Biochemist: The target is a DUF1798 domain-containing protein from Cytobacillus: MNMMNKLAKHSKEMLMHLEWIEKRYIDGRKENKKADFFGEVKPYADKVKQELDVWKEEALHFLQSKATKKLWPMQINSAYDQIETCSIQAFYPETSKSRFTNQLQSAKYVVETLLRIVEESEV

The starting minibinder is: QDRAEKIRKRFPDAFERAINYLSEKSVYPEDDDDDEDDEDEDEATEEFMKIAKEVLREIREEEKKQ

Modelled complex:
Amino acid sequence: MNMMNKLAKHSKEMLMHLEWIEKRYIDGRKENKKADFFGEVKPYADKVKQELDVWKEEALHFLQSKATKKLWPMQINSAYDQIETCSIQAFYPETSKSRFTNQLQSAKYVVETLLRIVEESEV
Amino acid sequence: QDRAEKIRKRFPDAFERAINYLSEKSVYPEDDDDDEDDEDEDEATEEFMKIAKEVLREIREEEKKQ
Repeated sequence: MNMMNKLAKHSKEMLMHLEWIEKRYIDGRKENKKADFFGEVKPYADKVKQELDVWKEEALHFLQSKATKKLWPMQINSAYDQIETCSIQAFYPETSKSRFTNQLQSAKYVVETLLRIVEESEV
Repeated sequence: QDRAEKIRKRFPDAFERAINYLSEKSVYPEDDDDDEDDEDEDEATEEFMKIAKEVLREIREEEKKQ
């Protein structure tokens, strides 16, 4: 699988994580779910971080090789931090809803925009 | 035993205090038309997330020493 195909695949998988993250937070607020940090939070956060590390490396490499003005490396770095944070915060409905929602929406925009650019380049 | 157990022991009080503080400041969870947050809740959220990330980082570092 070439780099653009891998990045598109990993970006789609990241969007699936963002959907799950949002749902987990919402469900936690509705059902008063308590999180098991070592049994639930850590395994998920570790999985997301491993995928994020790969996604970020591929995204930054792609932006270096493709001259685009629609996304900048700083946005990739910011989305990385936002997704890592949300992957943990999803389990803690006690945390600020406005901060969670704003970070999640911002990260989703970056991943969707990147995916769009990558898919347009494949044509 | 497990190096993860040692890390768990180093941070439990700070982590528990952060969770308890947030639980006391949080409005009771309700429907999807929830209200606004204030500056204190946002600051407490940042402090909690800083602790959570630090705990995860320490555990990952201990796991690498295998």

Structural biologist: Every structure and binding outcome here is computed rather than measured.

Biochemist: Is Asp33Glu + Ile59Val in the binder good or bad for predicted binding?

Structural biologist: Neither, so the baseline stays. Loop position 33 makes no lasting contact with either side chain. In helix 2, the shorter Val59 keeps the target's Lys42 but loses Phe38, while the binder's Arg60 gains a salt bridge to Glu84, perhaps compensating.

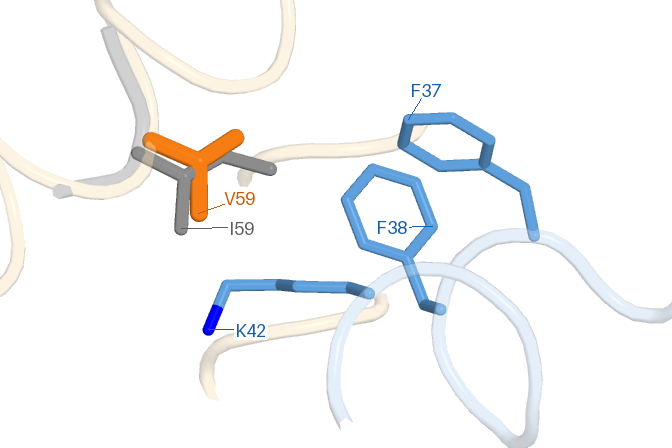
Ile59Val near target Phe37, Phe38 and Lys42, with the old side chain gray, the new one orange and target residues blue. Here and below, any dashes link polar atoms that lie close in one sampled model; a bond that most other predictions lack is treated as absent in the text.

Biochemist: Following Arg8Val + Asp34Lys + Thr45Gln + Glu63Tyr, how does the binder compare?

Structural biologist: It is predicted to bind far worse, with no reliable placement. In the baseline, Arg8 rests against the target's Phe38, Asp34 grazes Arg29 and Lys97, Thr45 hydrogen-bonds to the Ser96 backbone, and Glu63 pairs with Lys42. Disturbing those last two polar links may contribute.

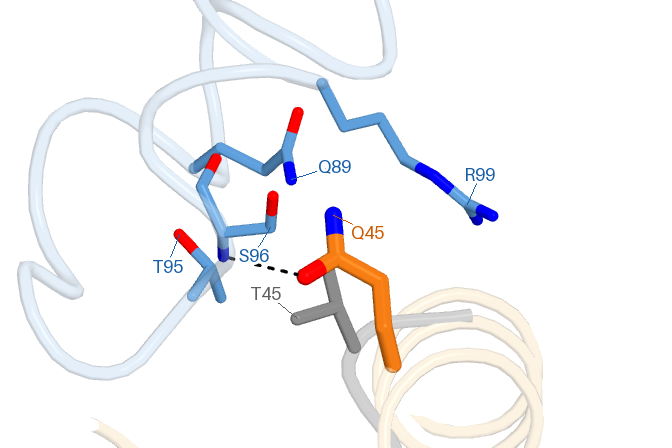
Thr45Gln beside target Gln89, Thr95, Ser96 and Arg99.

Biochemist: Does Arg8Lys + Ile19Leu + Glu46Val + Met49Ala make a better binder?

Structural biologist: Yes, by prediction, and it becomes the baseline. Leu19 settles against the target's Tyr92, which isoleucine only brushed, plausibly improving hydrophobic packing. Yet Lys8 lets go of Phe38, Val46 touches Arg99 without the former salt bridge, and Ala49 keeps Gln89 but loses Thr85 and Ile88. With so much surrendered, the contacts don't fully explain the gain.

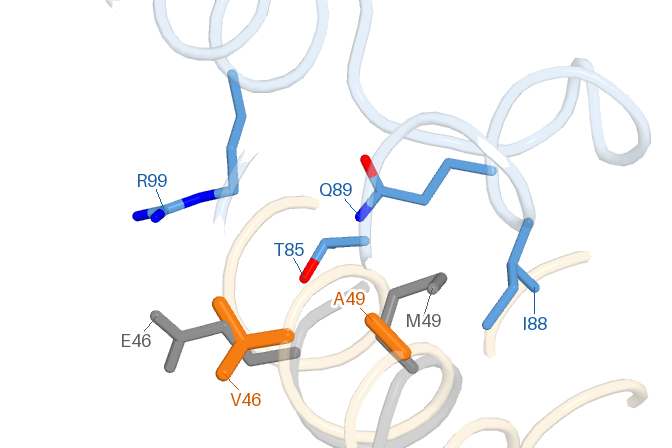
Met49Ala and Glu46Val among target Thr85, Ile88, Gln89 and Arg99.

Biochemist: Would Phe15His + Asp37Pro compromise the binder's hold?

Structural biologist: Yes, severely in the prediction. His15, in helix 1, still meets the target's Phe37, but a smaller, more polar ring probably suits that greasy partner less. Loop residue 37, unengaged in this baseline, skims the target's Ser96 and Ser98 as proline. Hydrogen bonds from the binder's Ser23 to Glu94 and Asp42 to Ser96 also disappear.

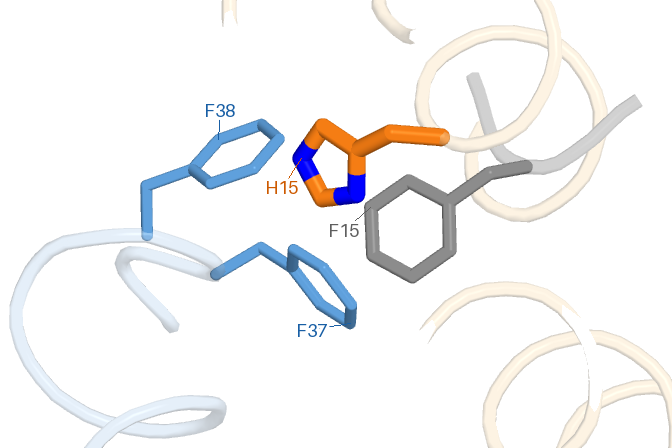
Phe15His near target Phe37 and Phe38, with the old binder laid onto the new pose.

Biochemist: Estimate whether Ser26Leu + Arg60Asp improves, impairs or maintains binding.

Structural biologist: It is expected to impair it greatly, and no trustworthy complex emerges. Ser26, in the loop, lies against the target's Glu94, and Arg60 forms a salt bridge with Asp46. Aspartate would face that acid with a like charge, while leucine brings hydrophobic bulk to a polar spot.

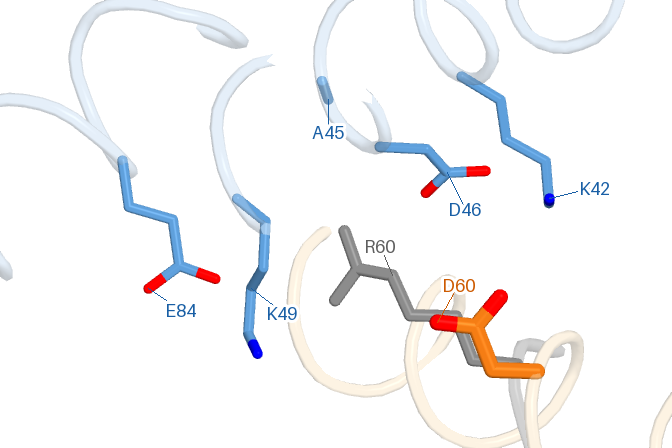
Arg60Asp near target Lys42, Asp46, Lys49 and Glu84.

Biochemist: Rank Leu19Gly + Leu22Pro + Lys53Arg + Glu63Asp against the baseline.

Structural biologist: The baseline is predicted to be much stronger, and the variant's position is uncertain. Leu19 and Leu22 lean on the target's Tyr92 and Glu94; glycine and proline may both remove packing and destabilize helix 1. The other mutations keep their charges but alter the geometry where Lys53 hydrogen-bonds to the target's Thr85 and Glu63 pairs with Lys42.

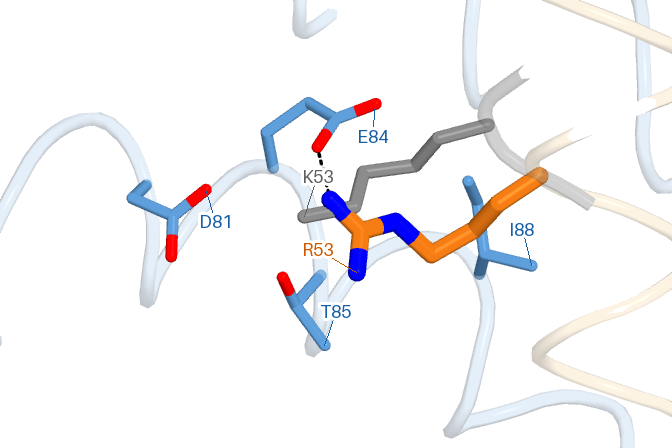
Lys53Arg beside target Asp81, Glu84, Thr85 and Ile88.

Biochemist: Is Phe48Ile + Arg60Val good or bad?

Structural biologist: Very bad for predicted binding, with no convincing docking. Helix 2 gives up the aromatic ring that meets the target's Tyr92 and the charge that pairs with Asp46. Either loss could matter, and both replacements are beta-branched, which helices tend to disfavor.

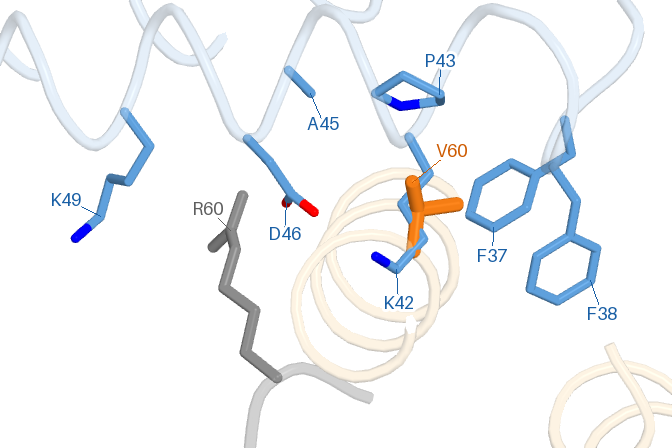
Arg60Val near target Lys42, Asp46 and Lys49, with the variant laid onto the earlier design's pose.

Biochemist: After Leu19Phe + Arg60Met, how does binding compare?

Structural biologist: It is computed to be far weaker, again without a dependable arrangement. Methionine is long enough that it might mimic Arg60's contact with the target's Lys49, but it cannot form the Asp46 salt bridge. Phe19 could also crowd the target's Tyr92, where leucine fits.

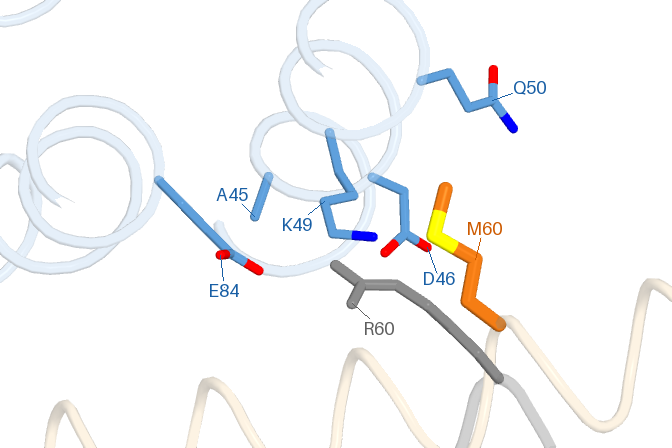
Arg60Met near target Asp46, Lys49, Gln50 and Glu84.

Biochemist: Does Pro29Gly + Asp37Pro give a better binder?

Structural biologist: Yes, the prediction improves, and both mutations carry forward. Neither loop residue engages the target beforehand, and afterward only Pro37 grazes Ser98. The binder's Ser26 gains a hydrogen bond to the Glu94 backbone and Tyr28 reaches Asn32, although Ser23 loses its bond to Glu94. Shifting the loop's flexibility may reposition these neighbors. Pro37's acceptance here also casts suspicion on Phe15His, its earlier partner.

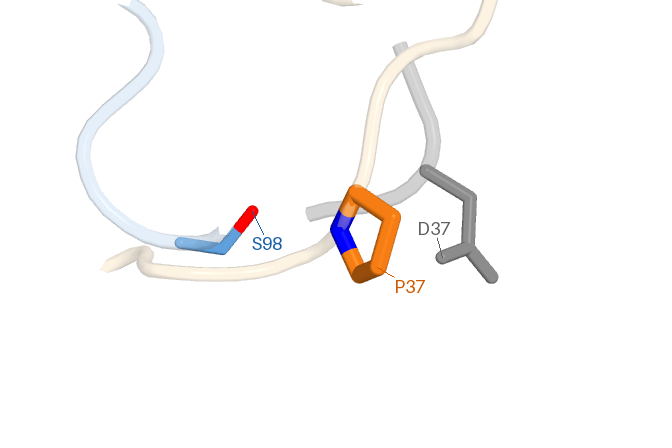
Asp37Pro beside target Ser98.

Biochemist: Would Leu22Ile + Arg60Val loosen the hold?

Structural biologist: Yes, drastically according to the prediction, which cannot place the binder with confidence. Isoleucine moves the branch point of a side chain resting on the target's Glu94. Valine once more removes the charge facing Asp46, a recurring suspect.

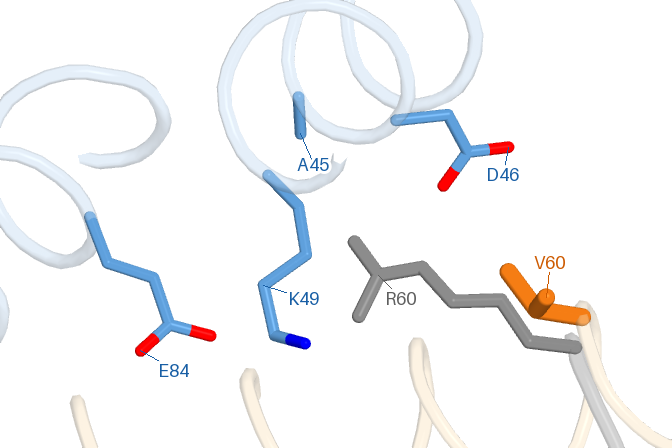
Arg60Val near target Asp46, Lys49 and Glu84, with the variant laid onto the earlier design's pose.

Biochemist: Should Phe11Gln + Lys53Ser improve, impair or maintain binding?

Structural biologist: A large impairment is predicted. Phe11 nestles against the target's Phe37 and Phe38, whereas polar glutamine holds neither. Lys53 bridges to the target's Asp81, lies along Glu84 and hydrogen-bonds to Thr85, while short serine merely brushes Ile88. An aromatic anchor and a polar one vanish together.

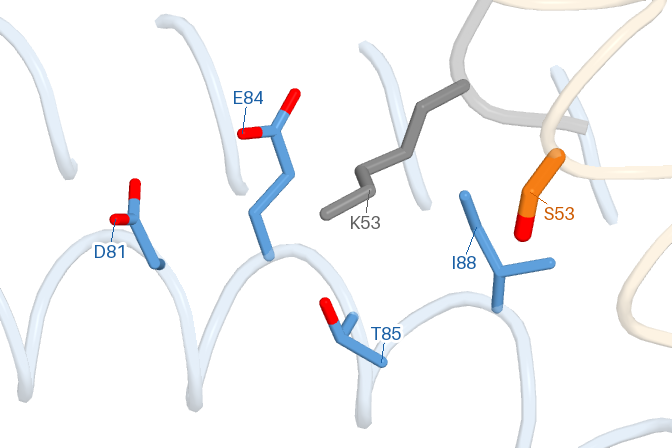
Lys53Ser among target Asp81, Glu84, Thr85 and Ile88.

Biochemist: Which ranks higher, Leu22Phe + Ala52Ser or the baseline?

Structural biologist: The baseline, by a wide predicted margin; the variant finds no credible fit. A rigid ring may be too bulky where Leu22 meets the target's Glu94, and serine puts a hydroxyl where Ala52 lightly touches the hydrophobic Ile88.

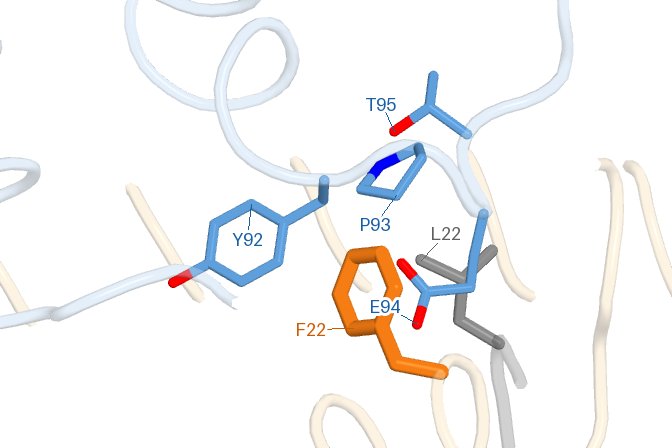
Leu22Phe near target Tyr92, Pro93, Glu94 and Thr95, with the variant laid onto the earlier design's pose.

Biochemist: Good or bad: Phe11Trp + Phe48Ala?

Structural biologist: Very bad in the computed ranking, and the binder shifts. Trp11 loses the target's Phe37 and Phe38, so being aromatic seems insufficient. Ala48 still touches Tyr92, but with far less surface to offer. The binder's Leu19 moves from Tyr92 to Phe37, which Phe15 abandons, suggesting that ring size helps set the binder's position.

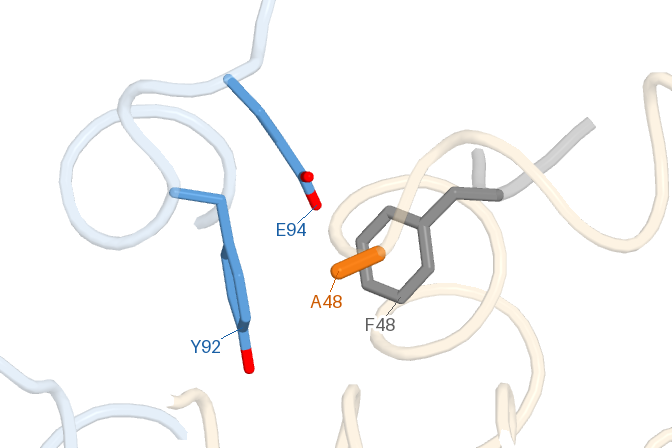
Phe48Ala near target Tyr92 and Glu94, with the old binder laid onto the new pose.

Biochemist: How does the binder fare following Glu41Tyr + Lys53Ala?

Structural biologist: Predicted binding is much worse, and its location is unresolved. Tyrosine adds bulk where Glu41 sits against the target's Ser96. Alanine cannot reproduce Lys53's bonds to the target's Asp81 and Thr85, echoing the serine variant.

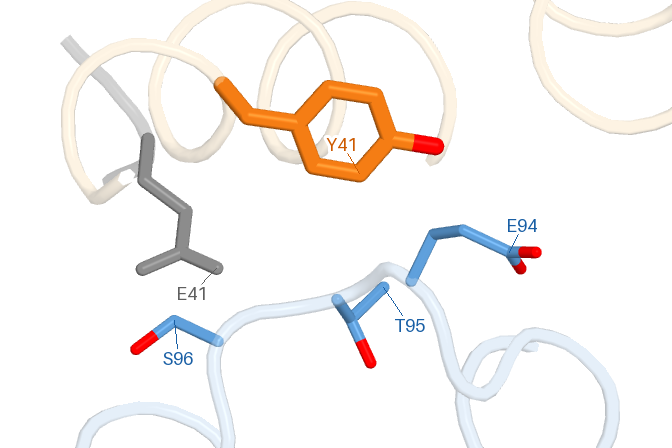
Glu41Tyr beside target Glu94, Thr95 and Ser96.

Biochemist: Does Glu41His + Glu63Thr make it a better binder?

Structural biologist: No, a far worse one by prediction. His41 keeps the target's Ser96 and adds a hydrogen bond to the Glu94 backbone, and the binder's Asp42 gains a salt bridge to Arg99. But Thr63 disengages, losing glutamate's salt bridge to the target's Lys42, which may outweigh those additions.

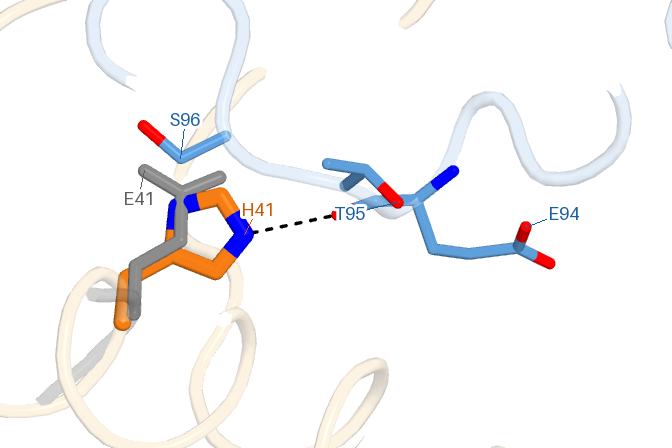
Glu41His beside target Glu94, Thr95 and Ser96.

Biochemist: Would Leu22Lys + Asp35Gln + Glu41Arg + Arg60Pro compromise the hold?

Structural biologist: Yes, heavily in the model, which offers no reliable complex. Asp35 has no regular partner, but Leu22 and Glu41 touch the target's Glu94 and Ser96, and both become positive. Pro60 forfeits the salt bridge to the target's Asp46 and probably distorts helix 2.

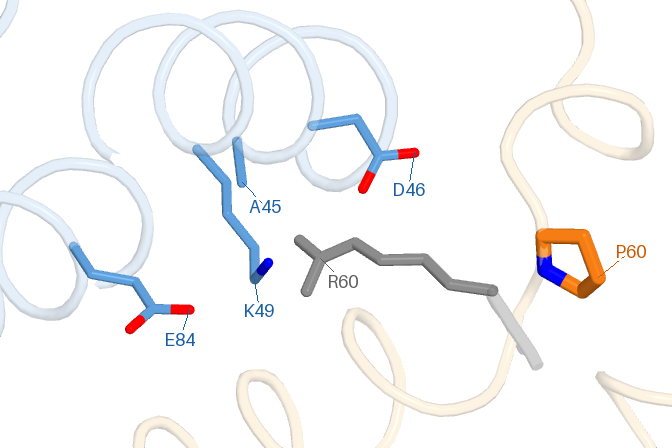
Arg60Pro near target Ala45, Asp46, Lys49 and Glu84.

Biochemist: What is your estimate for Asp32Trp + Ala52Ile + Arg60Asp + Glu63Tyr?

Structural biologist: Greatly impaired predicted binding. Trp32 lies against the target's Arg29, where aspartate only grazed Lys97, and Ile52 meets Ile88 more fully. However, Asp60 sits near the like-charged Asp46, and it takes over the Lys42 salt bridge from position 63, whose tyrosine hardly reaches that lysine. Added packing apparently cannot offset the disrupted charge pairing.

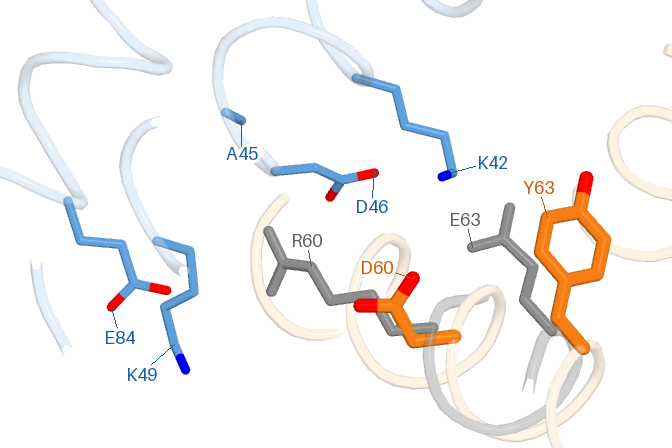
Arg60Asp and Glu63Tyr near target Lys42, Asp46, Lys49 and Glu84.

Biochemist: Rank Glu5Pro + Ser23Lys against the baseline.

Structural biologist: The variant is predicted to be stronger and becomes the baseline. Position 5 stays off the interface. Lys23, in helix 1, lies along the target's Glu94, which serine only skimmed. Its length and positive charge plausibly suit that acid, though no salt bridge appears and Pro5 may contribute too.

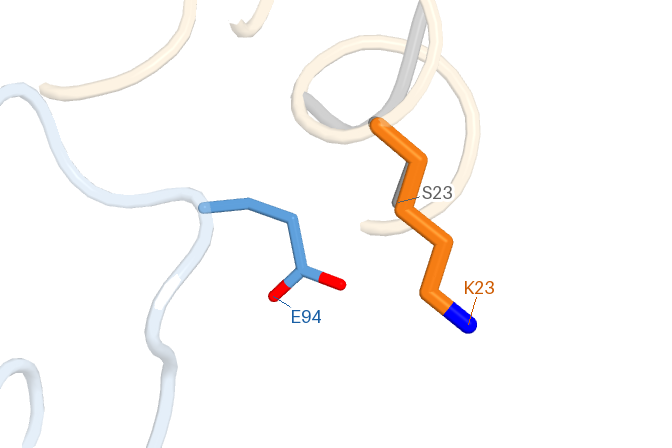
Ser23Lys beside target Glu94.

Biochemist: Which design is best overall?

Structural biologist: That one, predicted to bind far better than the start, with a confidently modelled interface. It carries Glu5Pro + Arg8Lys + Ile19Leu + Ser23Lys + Pro29Gly + Asp37Pro + Glu46Val + Met49Ala: QDRAPKIKKRFPDAFERALNYLKEKSVYGEDDDDDEPDEDEDEATVEFAKIAKEVLREIREEEKKQ

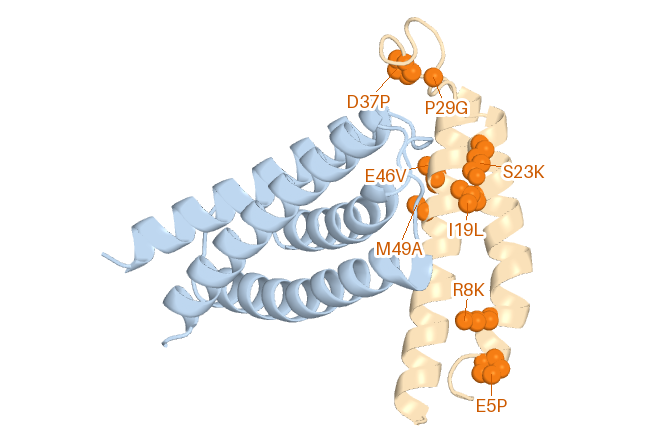
The final complex, with the target pale blue, the binder pale orange and side chains that differ from the start as orange spheres.

Biochemist: So what does this target want from a binder?

Structural biologist: Mutations always came in groups, so individual roles are inferred. The predictions favor well-fitted hydrophobic side chains: the binder's Phe11 and Phe15 at the target's Phe37 and Phe38 patch, Leu19 and Phe48 at Tyr92, and Leu56 against Phe37 and Ile88. The binder's Leu22, Lys23 and Ser26 gather around the target's Glu94, while Glu41, Asp42 and Thr45 hold Ser96. Helix 2 needs long, complementary charges: Lys53 near the target's Asp81, Glu84 and Thr85, Arg60 for Asp46, and Glu63 for Lys42. Every variant altering one of those three is predicted to be far worse. The predictions also discourage resizing the phenylalanines or making them polar, replacing Leu22, and putting proline within the contacting stretches of helix. Smaller side chains at 46 and 49, and glycine or proline in the loop, can be accommodated.